Mutating a minibinder against an AlpA family regulator

The target is an AlpA family transcriptional regulator from Rhodanobacteraceae.

Target sequence: MQSAPARQPLQWLRLPDLITRRRRSRSATYRDIEDGLFPPPVRLGANSSVWPEFEVDAIDRARLAGASDDDIRALVAQQVQNRKAAA

Starting minibinder: SNPIINIPLKKGEKISKEDKEKLEKLIEEVEDDAEVVVLKGKDKNGRPLYRLLIFDENGVYLVRIAGKKLNIKAKSAKEALKKILEQLEQ

Backbone model:
Amino acid sequence: MQSAPARQPLQWLRLPDLITRRRRSRSATYRDIEDGLFPPPVRLGANSSVWPEFEVDAIDRARLAGASDDDIRALVAQQVQNRKAAA
Amino acid sequence: SNPIINIPLKKGEKISKEDKEKLEKLIEEVEDDAEVVVLKGKDKNGRPLYRLLIFDENGVYLVRIAGKKLNIKAKSAKEALKKILEQLEQ
């Protein structure tokens, strides 16, 4: 189970932030989502898609530690599940 | 210590002394307030697979344990690791 960090307010990232931060294009990002390697966006409105920063941070840090694609898929699946439980 | 610890157990196998020492060392290294994400799943053979992602100010650790069903309900990374070690010694 993963929870949001308790120490600070929830921060959101937009797609341009992700492209810069992750150095992956828009199409690559959505391909990663399709492949289960990145969480889907949260829609705040008709034209507003965002990602919780703590989820992106966890993926980046797991990759830095040497996590495999299967490890990342497991993490992403849990992140999505945690969103449902938070509602 | 190594940020990735793999403990693949065959049916009925107990944790090796080497792997036990790796977990004990990790328990000492992890800060009391480190965050943990416990990921429950199955490996390619359908046997239990657990992943602990531990987020510490000093780094990120990944512990994989396969082959034994575990109960990992814990409020902290240290508690989770201690419970895992206790169960793997049985």

All structures and outcomes here come from computation, with nothing measured by experiment.

1. The binder's Lys17 makes no lasting target contact, while its Leu39, on strand 2, rests against the target's helical Ala74, Leu75 and Gln78. Would you expect Lys17Thr/Leu39Ile to help it engage? Yes, it is predicted to help, and this mutant becomes the incumbent, the design that later mutants build on and must beat. Ile39 keeps the same neighbors and Thr17 stays off the interface. A branch nearer the backbone may fit the helix better, but neither mutation can be credited alone.

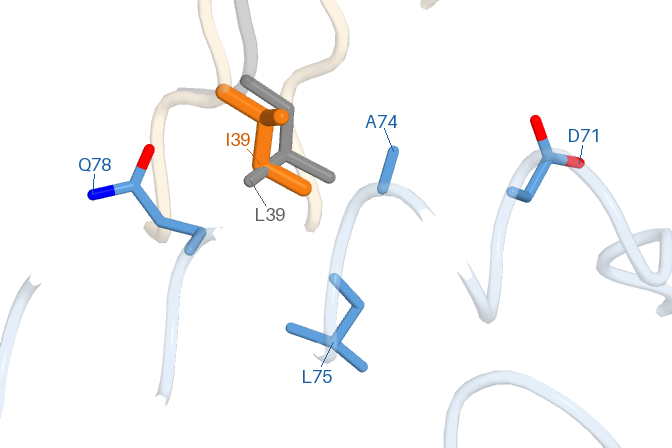
Leu39Ile beside the target's Ala74, Leu75 and Gln78, with the old side chain gray, the new one orange and target residues blue. Throughout, dashed lines are the polar contacts of just the one model drawn; only those that persist from model to model count as bonds in the text.

2. On binder strand 4, Val60 touches the target's Arg61 and Ala65, and Arg64 forms a salt bridge with the target's Asp71. Is predicted binding better after Val60Tyr/Arg64His, or not? It is far worse, and the incumbent stays. The mutant has no reliable bound arrangement. Tyrosine may be too bulky here, and a mostly neutral histidine is a poor substitute for arginine's charge.

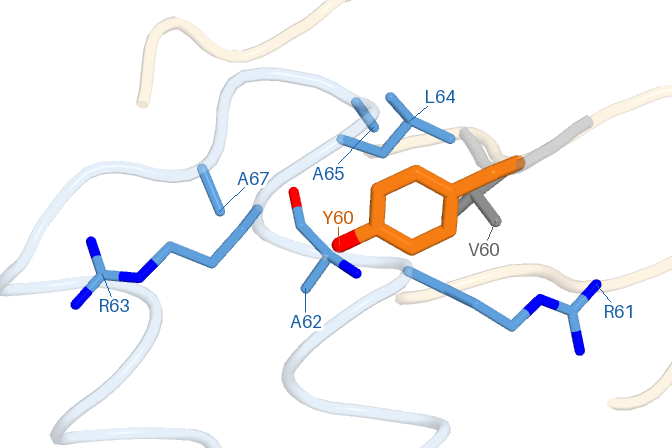
Val60Tyr, overlaid on the earlier design's pose, near the target's Arg61, Leu64 and Ala65.

3. The binder's Leu53, on strand 3, meets the target's Leu75, and its Leu62, on strand 4, meets the target's Ala67 and Asp71. Does modelled binding go up, down or stay flat after Leu53Phe/Leu62His? Down, a long way, so the pair is dropped. The binder cannot be placed with confidence, leaving no contacts to show whether the larger ring or the polar histidine is responsible.

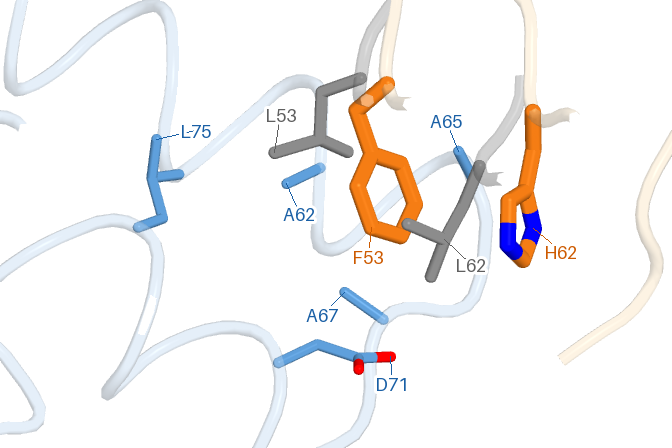
Leu53Phe/Leu62His with the target's Ala62, Ala67, Asp71 and Leu75.

4. Leu53Phe now comes alone, replacing the leucine that touches the target's Leu75. What is the expected outcome? Improved binding, and a new incumbent. Phe53 keeps that contact and also reaches the target's Ala62 and Asp71, while the binder's Pro3 gains the target's Ala65. The ring probably fills space between the target helices that leucine leaves open. This also points to His62, alone or in combination, as the trouble in mutant 3.

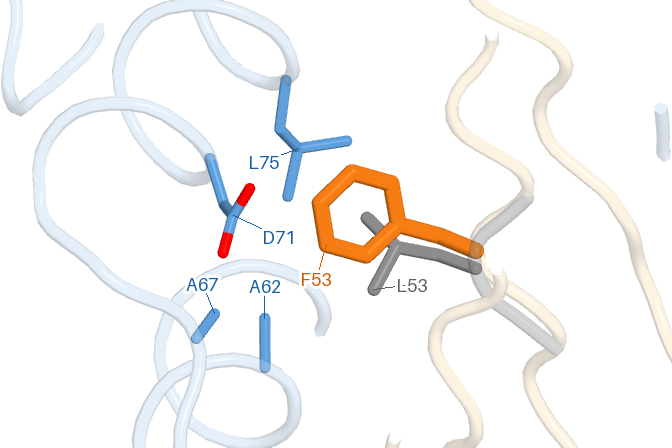
Leu53Phe among the target's Ala62, Ala67, Asp71 and Leu75.

5. The binder's Ile4, on strand 1, lies against the target's loop residue Gly66, and its Val37, on strand 2, currently touches the target's Gln78. Is it fair to say that Ile4Pro/Val37Asn outperforms the incumbent? No, it is predicted to underperform and is set aside. Pro4 still meets Gly66 and Asn37 hydrogen-bonds to Gln78, but the binder's Phe53 loses the target's Asp71 and Leu75. The new bond apparently cannot repay the lost packing.

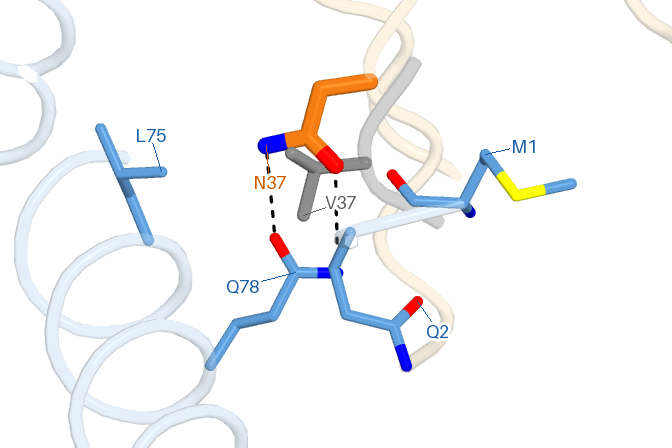
Val37Asn near the target's Met1, Gln2, Leu75 and Gln78.

6. Would you expect Ile4Pro alone, at that contact with the target's Gly66, to help? No, it is predicted to hinder engagement, so Ile4 stays. The Gly66 contact survives and binder strand 2 gains backbone hydrogen bonds to the target's Met1 and Ser3, but the binder's Pro3 and Val37 part from the target's Ala65 and Gln78, respectively. Proline restricts the backbone and lacks an amide hydrogen, so it may distort strand 1.

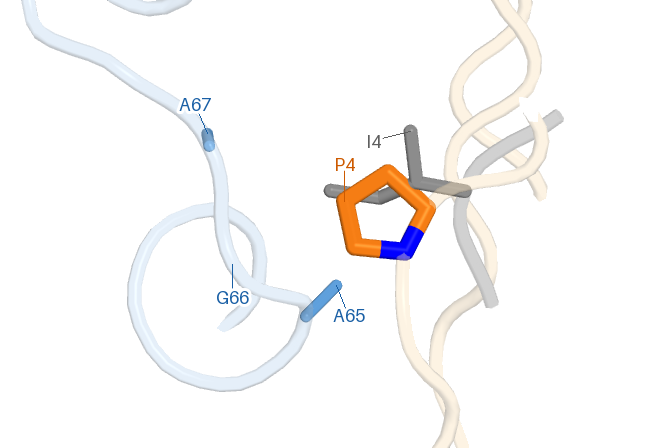
Ile4Pro beside the target's Ala65, Gly66 and Ala67.

7. The binder's Leu52, on strand 3, has no persistent target contact, while its Val60 sits against the target's Arg61 and Ala65. Is computed binding better after Leu52Val/Val60Ala, or not? Better, yes, and both mutations carry forward. Val52 stays out of contact and Ala60 keeps only Arg61. The binder's Val36 gains backbone hydrogen bonds with the target's Ser3, and its Val37 shifts from the target's Gln78 to Gln2. A smaller residue 60 may let the sheet settle more comfortably, though Val52 could contribute from within the fold.

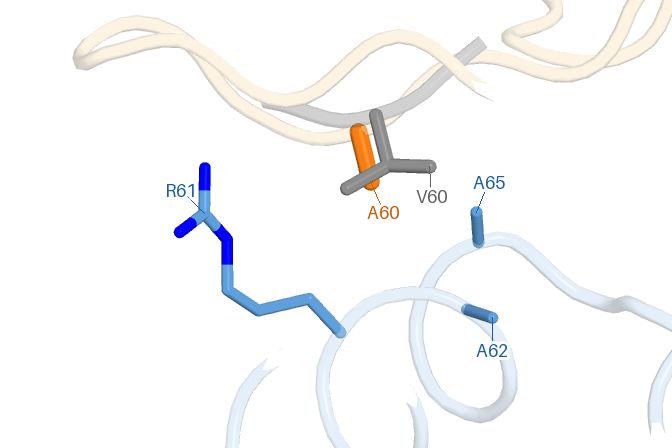
Val60Ala facing the target's Arg61, Ala62 and Ala65.

8. On binder strand 3, Phe53 touches the target's Ala62, Asp71 and Leu75, and Phe55 the target's Ala58 and Arg61. Up, down or flat for predicted binding after Phe53Ile/Phe55Asn? Sharply down, and the incumbent holds. Ile53 loses Asp71, Asn55 loses Ala58, and the backbone of the binder's Asp56 no longer hydrogen-bonds to Arg61. The smaller side chains probably cannot cover the helical surface as the rings do.

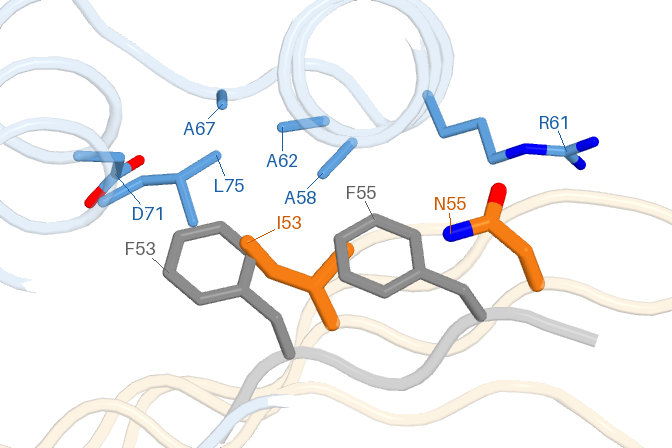
Phe53Ile/Phe55Asn with the target's Ala58, Arg61, Ala62, Asp71 and Leu75.

9. The binder's Val37 leans on the target's Gln2, and its loop residue Ile72 just grazes the target's Met1. What should we expect from Val37Asn/Ile72Leu? Diminished binding is predicted, so neither is kept. Asn37 only brushes the target's Met1, Leu75 and Gln78, while Leu72 is as marginal as its predecessor. Position 37 looks the likelier cause, although the pair cannot establish that.

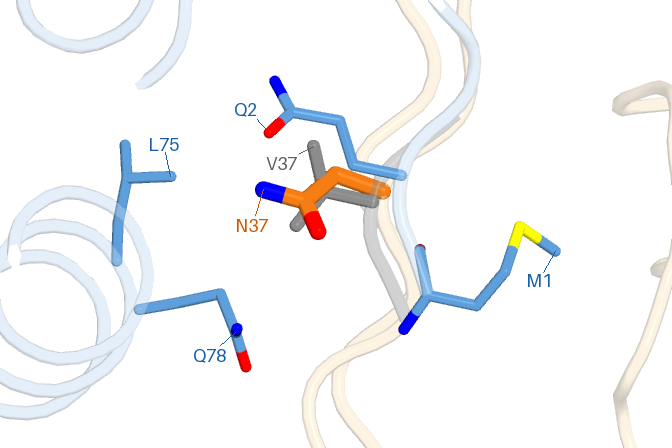
Val37Asn with the target's Met1, Gln2, Leu75 and Gln78.

10. Pro3, in a loop at the binder's start, contacts the target's Ala65. Does Pro3Lys outperform the incumbent? No, predicted binding is on par, and proline stays. Lys3 meets the same alanine, perhaps through the hydrocarbon part of its side chain, which suggests that this contact does not require a ring.

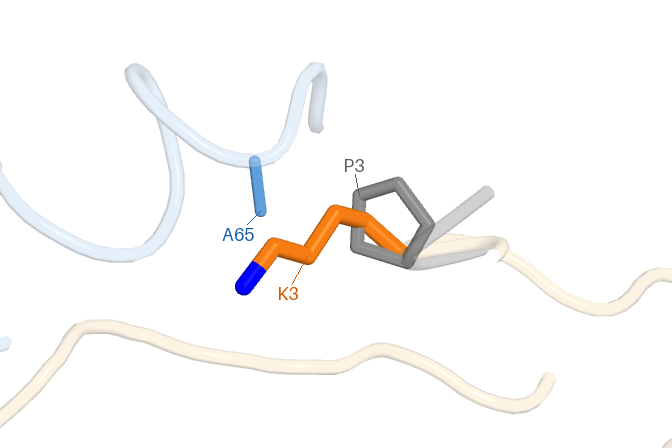
Pro3Lys next to the target's Ala65.

11. Val37Asn returns on its own, replacing the valine that touches the target's Gln2. Would you expect it to help? No, weaker engagement is predicted, and valine remains. Asn37 makes only glancing contact with the target's Leu75 and Gln78, while the binder's Leu62 picks up the target's Ala67. This mutation is enough to account for mutant 9, plausibly because asparagine is more polar than valine and less suited to a strand.

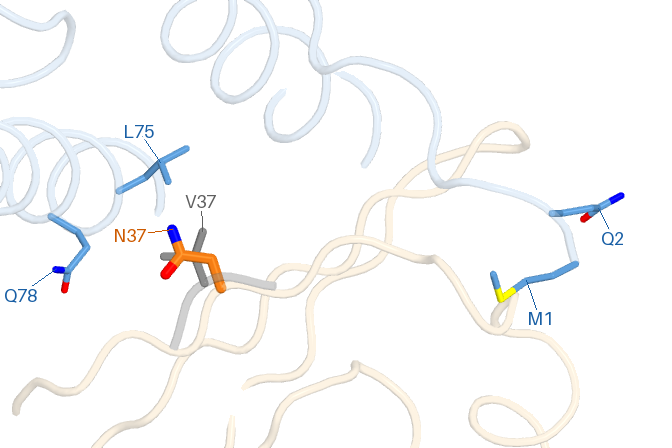
Val37Asn shown with Met1, Gln2, Leu75 and Gln78 of the target.

12. The binder's Ile39 lies against the target's Ala74, Leu75 and Gln78, and its Ile72 skims the target's Met1. Is modelled binding better after Ile39Thr/Ile72Met, or not? It is about unchanged, so the incumbent stays. Thr39 keeps Ala74 and Gln78 but loses Leu75, and Met72 remains peripheral. The binder's Val37 now reaches Leu75 and Gln78, which may compensate, and threonine preserves isoleucine's branching.

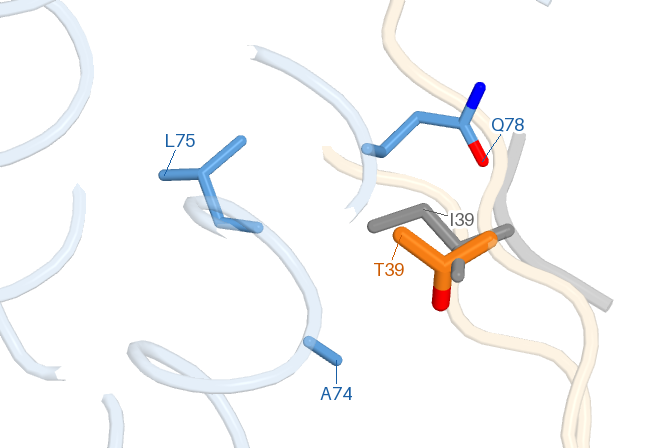
Ile39Thr against the target's Ala74, Leu75 and Gln78.

13. Phe53Leu removes the ring spanning the target's Ala62, Asp71 and Leu75. Is computed binding up, down or flat? Down, and Phe53 is retained. Leu53 reaches only Leu75, though the binder's Leu62 gains the target's Ala67. This mirrors mutant 4 in a newer background and supports the idea that the ring's reach is what matters.

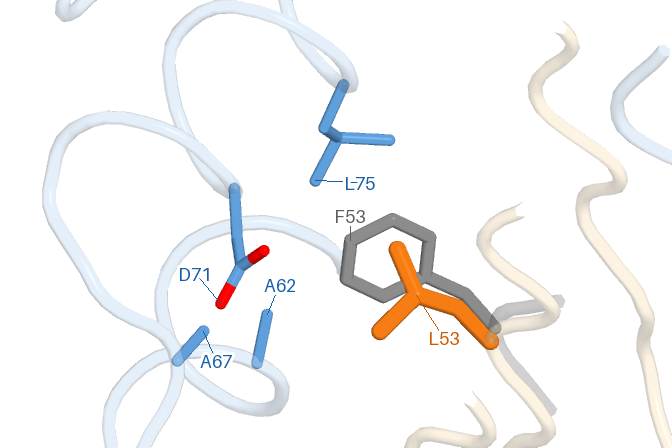
Phe53Leu among the target's Ala62, Ala67, Asp71 and Leu75.

14. On binder strand 2, Val36 touches the target's Met1 and hydrogen-bonds through its backbone to the target's Ser3. The binder's Ile72 only just reaches Met1. What is the expected result of Val36Ala/Ile72Leu? Diminished binding, so the pair is discarded. Neither new residue holds a target contact, and the binder's Val38 loses its packing and backbone bond with Met1. Alanine favors strands less than valine and may loosen the pairing with the target's N-terminus, but a role for Leu72 is not excluded.

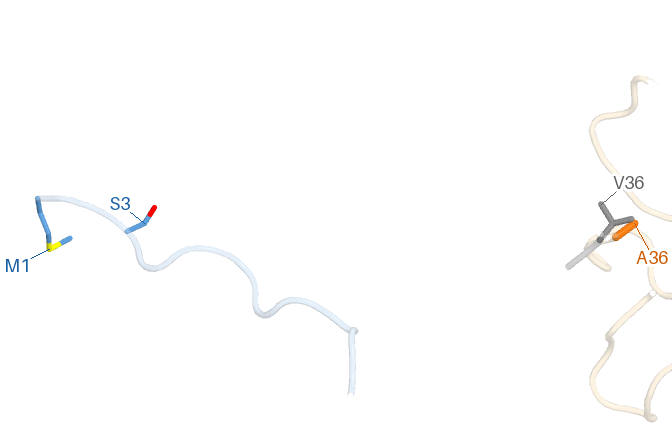
Val36Ala beside the target's Met1 and Ser3.

15. The binder's Leu62 and Arg64 both engage the target's Asp71, by packing and by a salt bridge, respectively. Is it true that Leu62Phe/Arg64Glu beats the incumbent? No, it is predicted to fall far short and is dropped. No dependable picture of the complex emerges. Glutamate would likely repel Asp71, and phenylalanine may add crowding, but their effects cannot be separated.

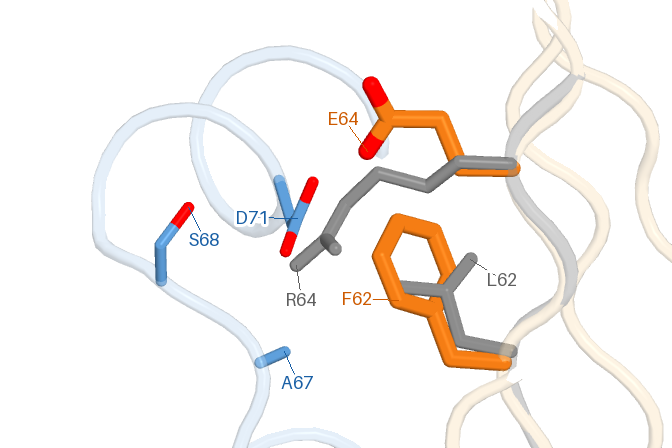
Leu62Phe/Arg64Glu, overlaid on the earlier design's pose, near the target's Ala67, Ser68 and Asp71.

16. The binder's Phe53 nestles among the target's Ala62, Asp71 and Leu75, and its Ala60 touches the target's Arg61. Would you expect Phe53Lys/Ala60Leu to help? No, it is predicted to hinder engagement severely, and the incumbent stands. Where this mutant would sit is uncertain. Despite the nearby aspartate, burying lysine's charge in a largely nonpolar patch is probably costly, and leucine may overfill position 60.

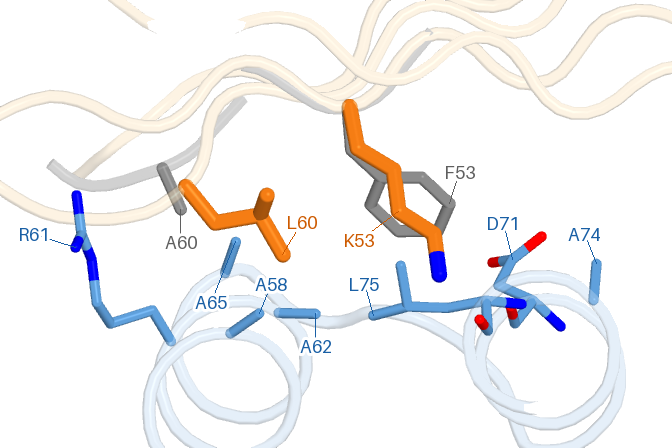
Phe53Lys/Ala60Leu, overlaid on the earlier design's pose, with the target's Arg61, Ala62, Asp71 and Leu75.

17. The binder's Ile4 now rests on the target's Ala65 and Gly66. Is predicted binding better after Ile4Leu, or not? It is much the same, and isoleucine stays. Leu4 touches both only lightly, while the binder's Leu62 gains the target's Ala67. Close packing here seems dispensable, which fits the idea that proline's problem lies in its backbone.

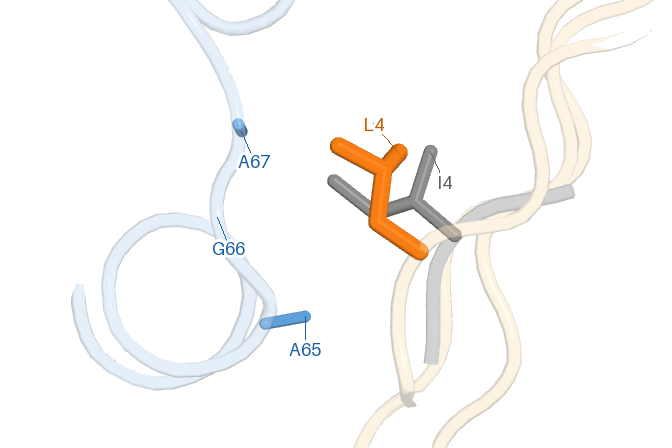
Ile4Leu beside the target's Ala65, Gly66 and Ala67.

18. The binder's Val37 contacts the target's Gln2, and its Val38 both touches the target's Met1 and shares a backbone hydrogen bond with it. Up, down or flat for modelled binding after Val37Leu/Val38Ile? Roughly flat, leaving the incumbent in place. Leu37 turns to the target's Gln78 and Ile38 loses steady contact. The binder's Val36 and Ile39 also release the target's Ser3 and Leu75, respectively. The contacts do not explain why these losses cost so little.

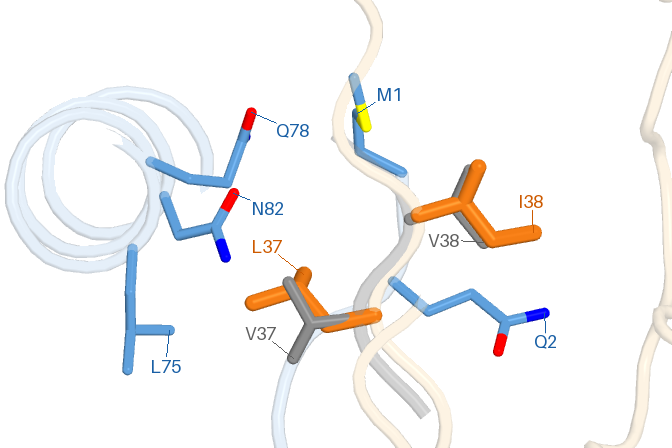
Val37Leu/Val38Ile with the target's Met1, Gln2, Leu75 and Gln78.

19. With the binder's Val37 on the target's Gln2, and its Phe55 on the target's Ala58 and Arg61, what is the expected outcome of Val37Gly/Phe55Val? Greatly diminished binding, and the mutant is not kept. Gly37 scarcely reaches the target's Met1, Val55 retains only Arg61, and the binder's Phe53 loses the target's Asp71 and Leu75. A new salt bridge from the binder's Glu35 to Arg61 does not rescue it. Removing so much nonpolar bulk probably unseats the sheet.

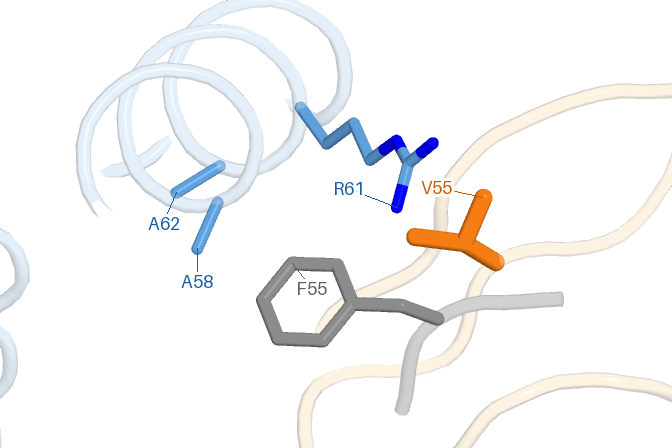
Phe55Val facing the target's Ala58, Arg61 and Ala62.

The best design overall is mutant 7, which carries Lys17Thr/Leu39Ile/Leu52Val/Leu53Phe/Val60Ala. It is predicted to bind far better than the starting design, and its interface is modelled with confidence.

Final sequence: SNPIINIPLKKGEKISTEDKEKLEKLIEEVEDDAEVVVIKGKDKNGRPLYRVFIFDENGAYLVRIAGKKLNIKAKSAKEALKKILEQLEQ

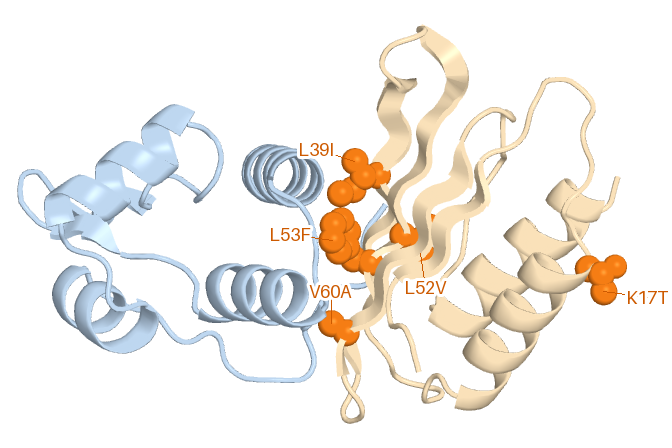
The whole final complex, with the target pale blue, the binder pale orange and side chains that differ from the start as orange spheres.

Against this target, the predictions favor a largely nonpolar sheet laid across the helices. The clearest preference is phenylalanine over leucine at binder position 53, reaching the target's Ala62, Asp71 and Leu75. Beside it, the binder's Phe55 covers the target's Ala58 and Arg61, and its Ile39 meets the target's Ala74, Leu75 and Gln78. The favored design also has a small residue at binder position 60, and surrounds the target's Asp71 with the binder's Leu62 and positively charged Arg51 and Arg64. These supporting choices rest on paired mutations or, for Arg51, on contacts alone.

Near the target's N-terminus, the predictions favor nonpolar, strand-friendly residues at binder positions 36 to 38, although the backbone pairing there can be lost without evident cost. There is some latitude for lysine at binder position 3, leucine at 4 and probably threonine at 39. The mutations to avoid most clearly are proline at 4, asparagine at 37 and a return to leucine at 53. The largest predicted losses come from pairs that shrink Phe55, put a charge at 53, enlarge residue 60, place a ring at 62 or remove the positive charge at 64.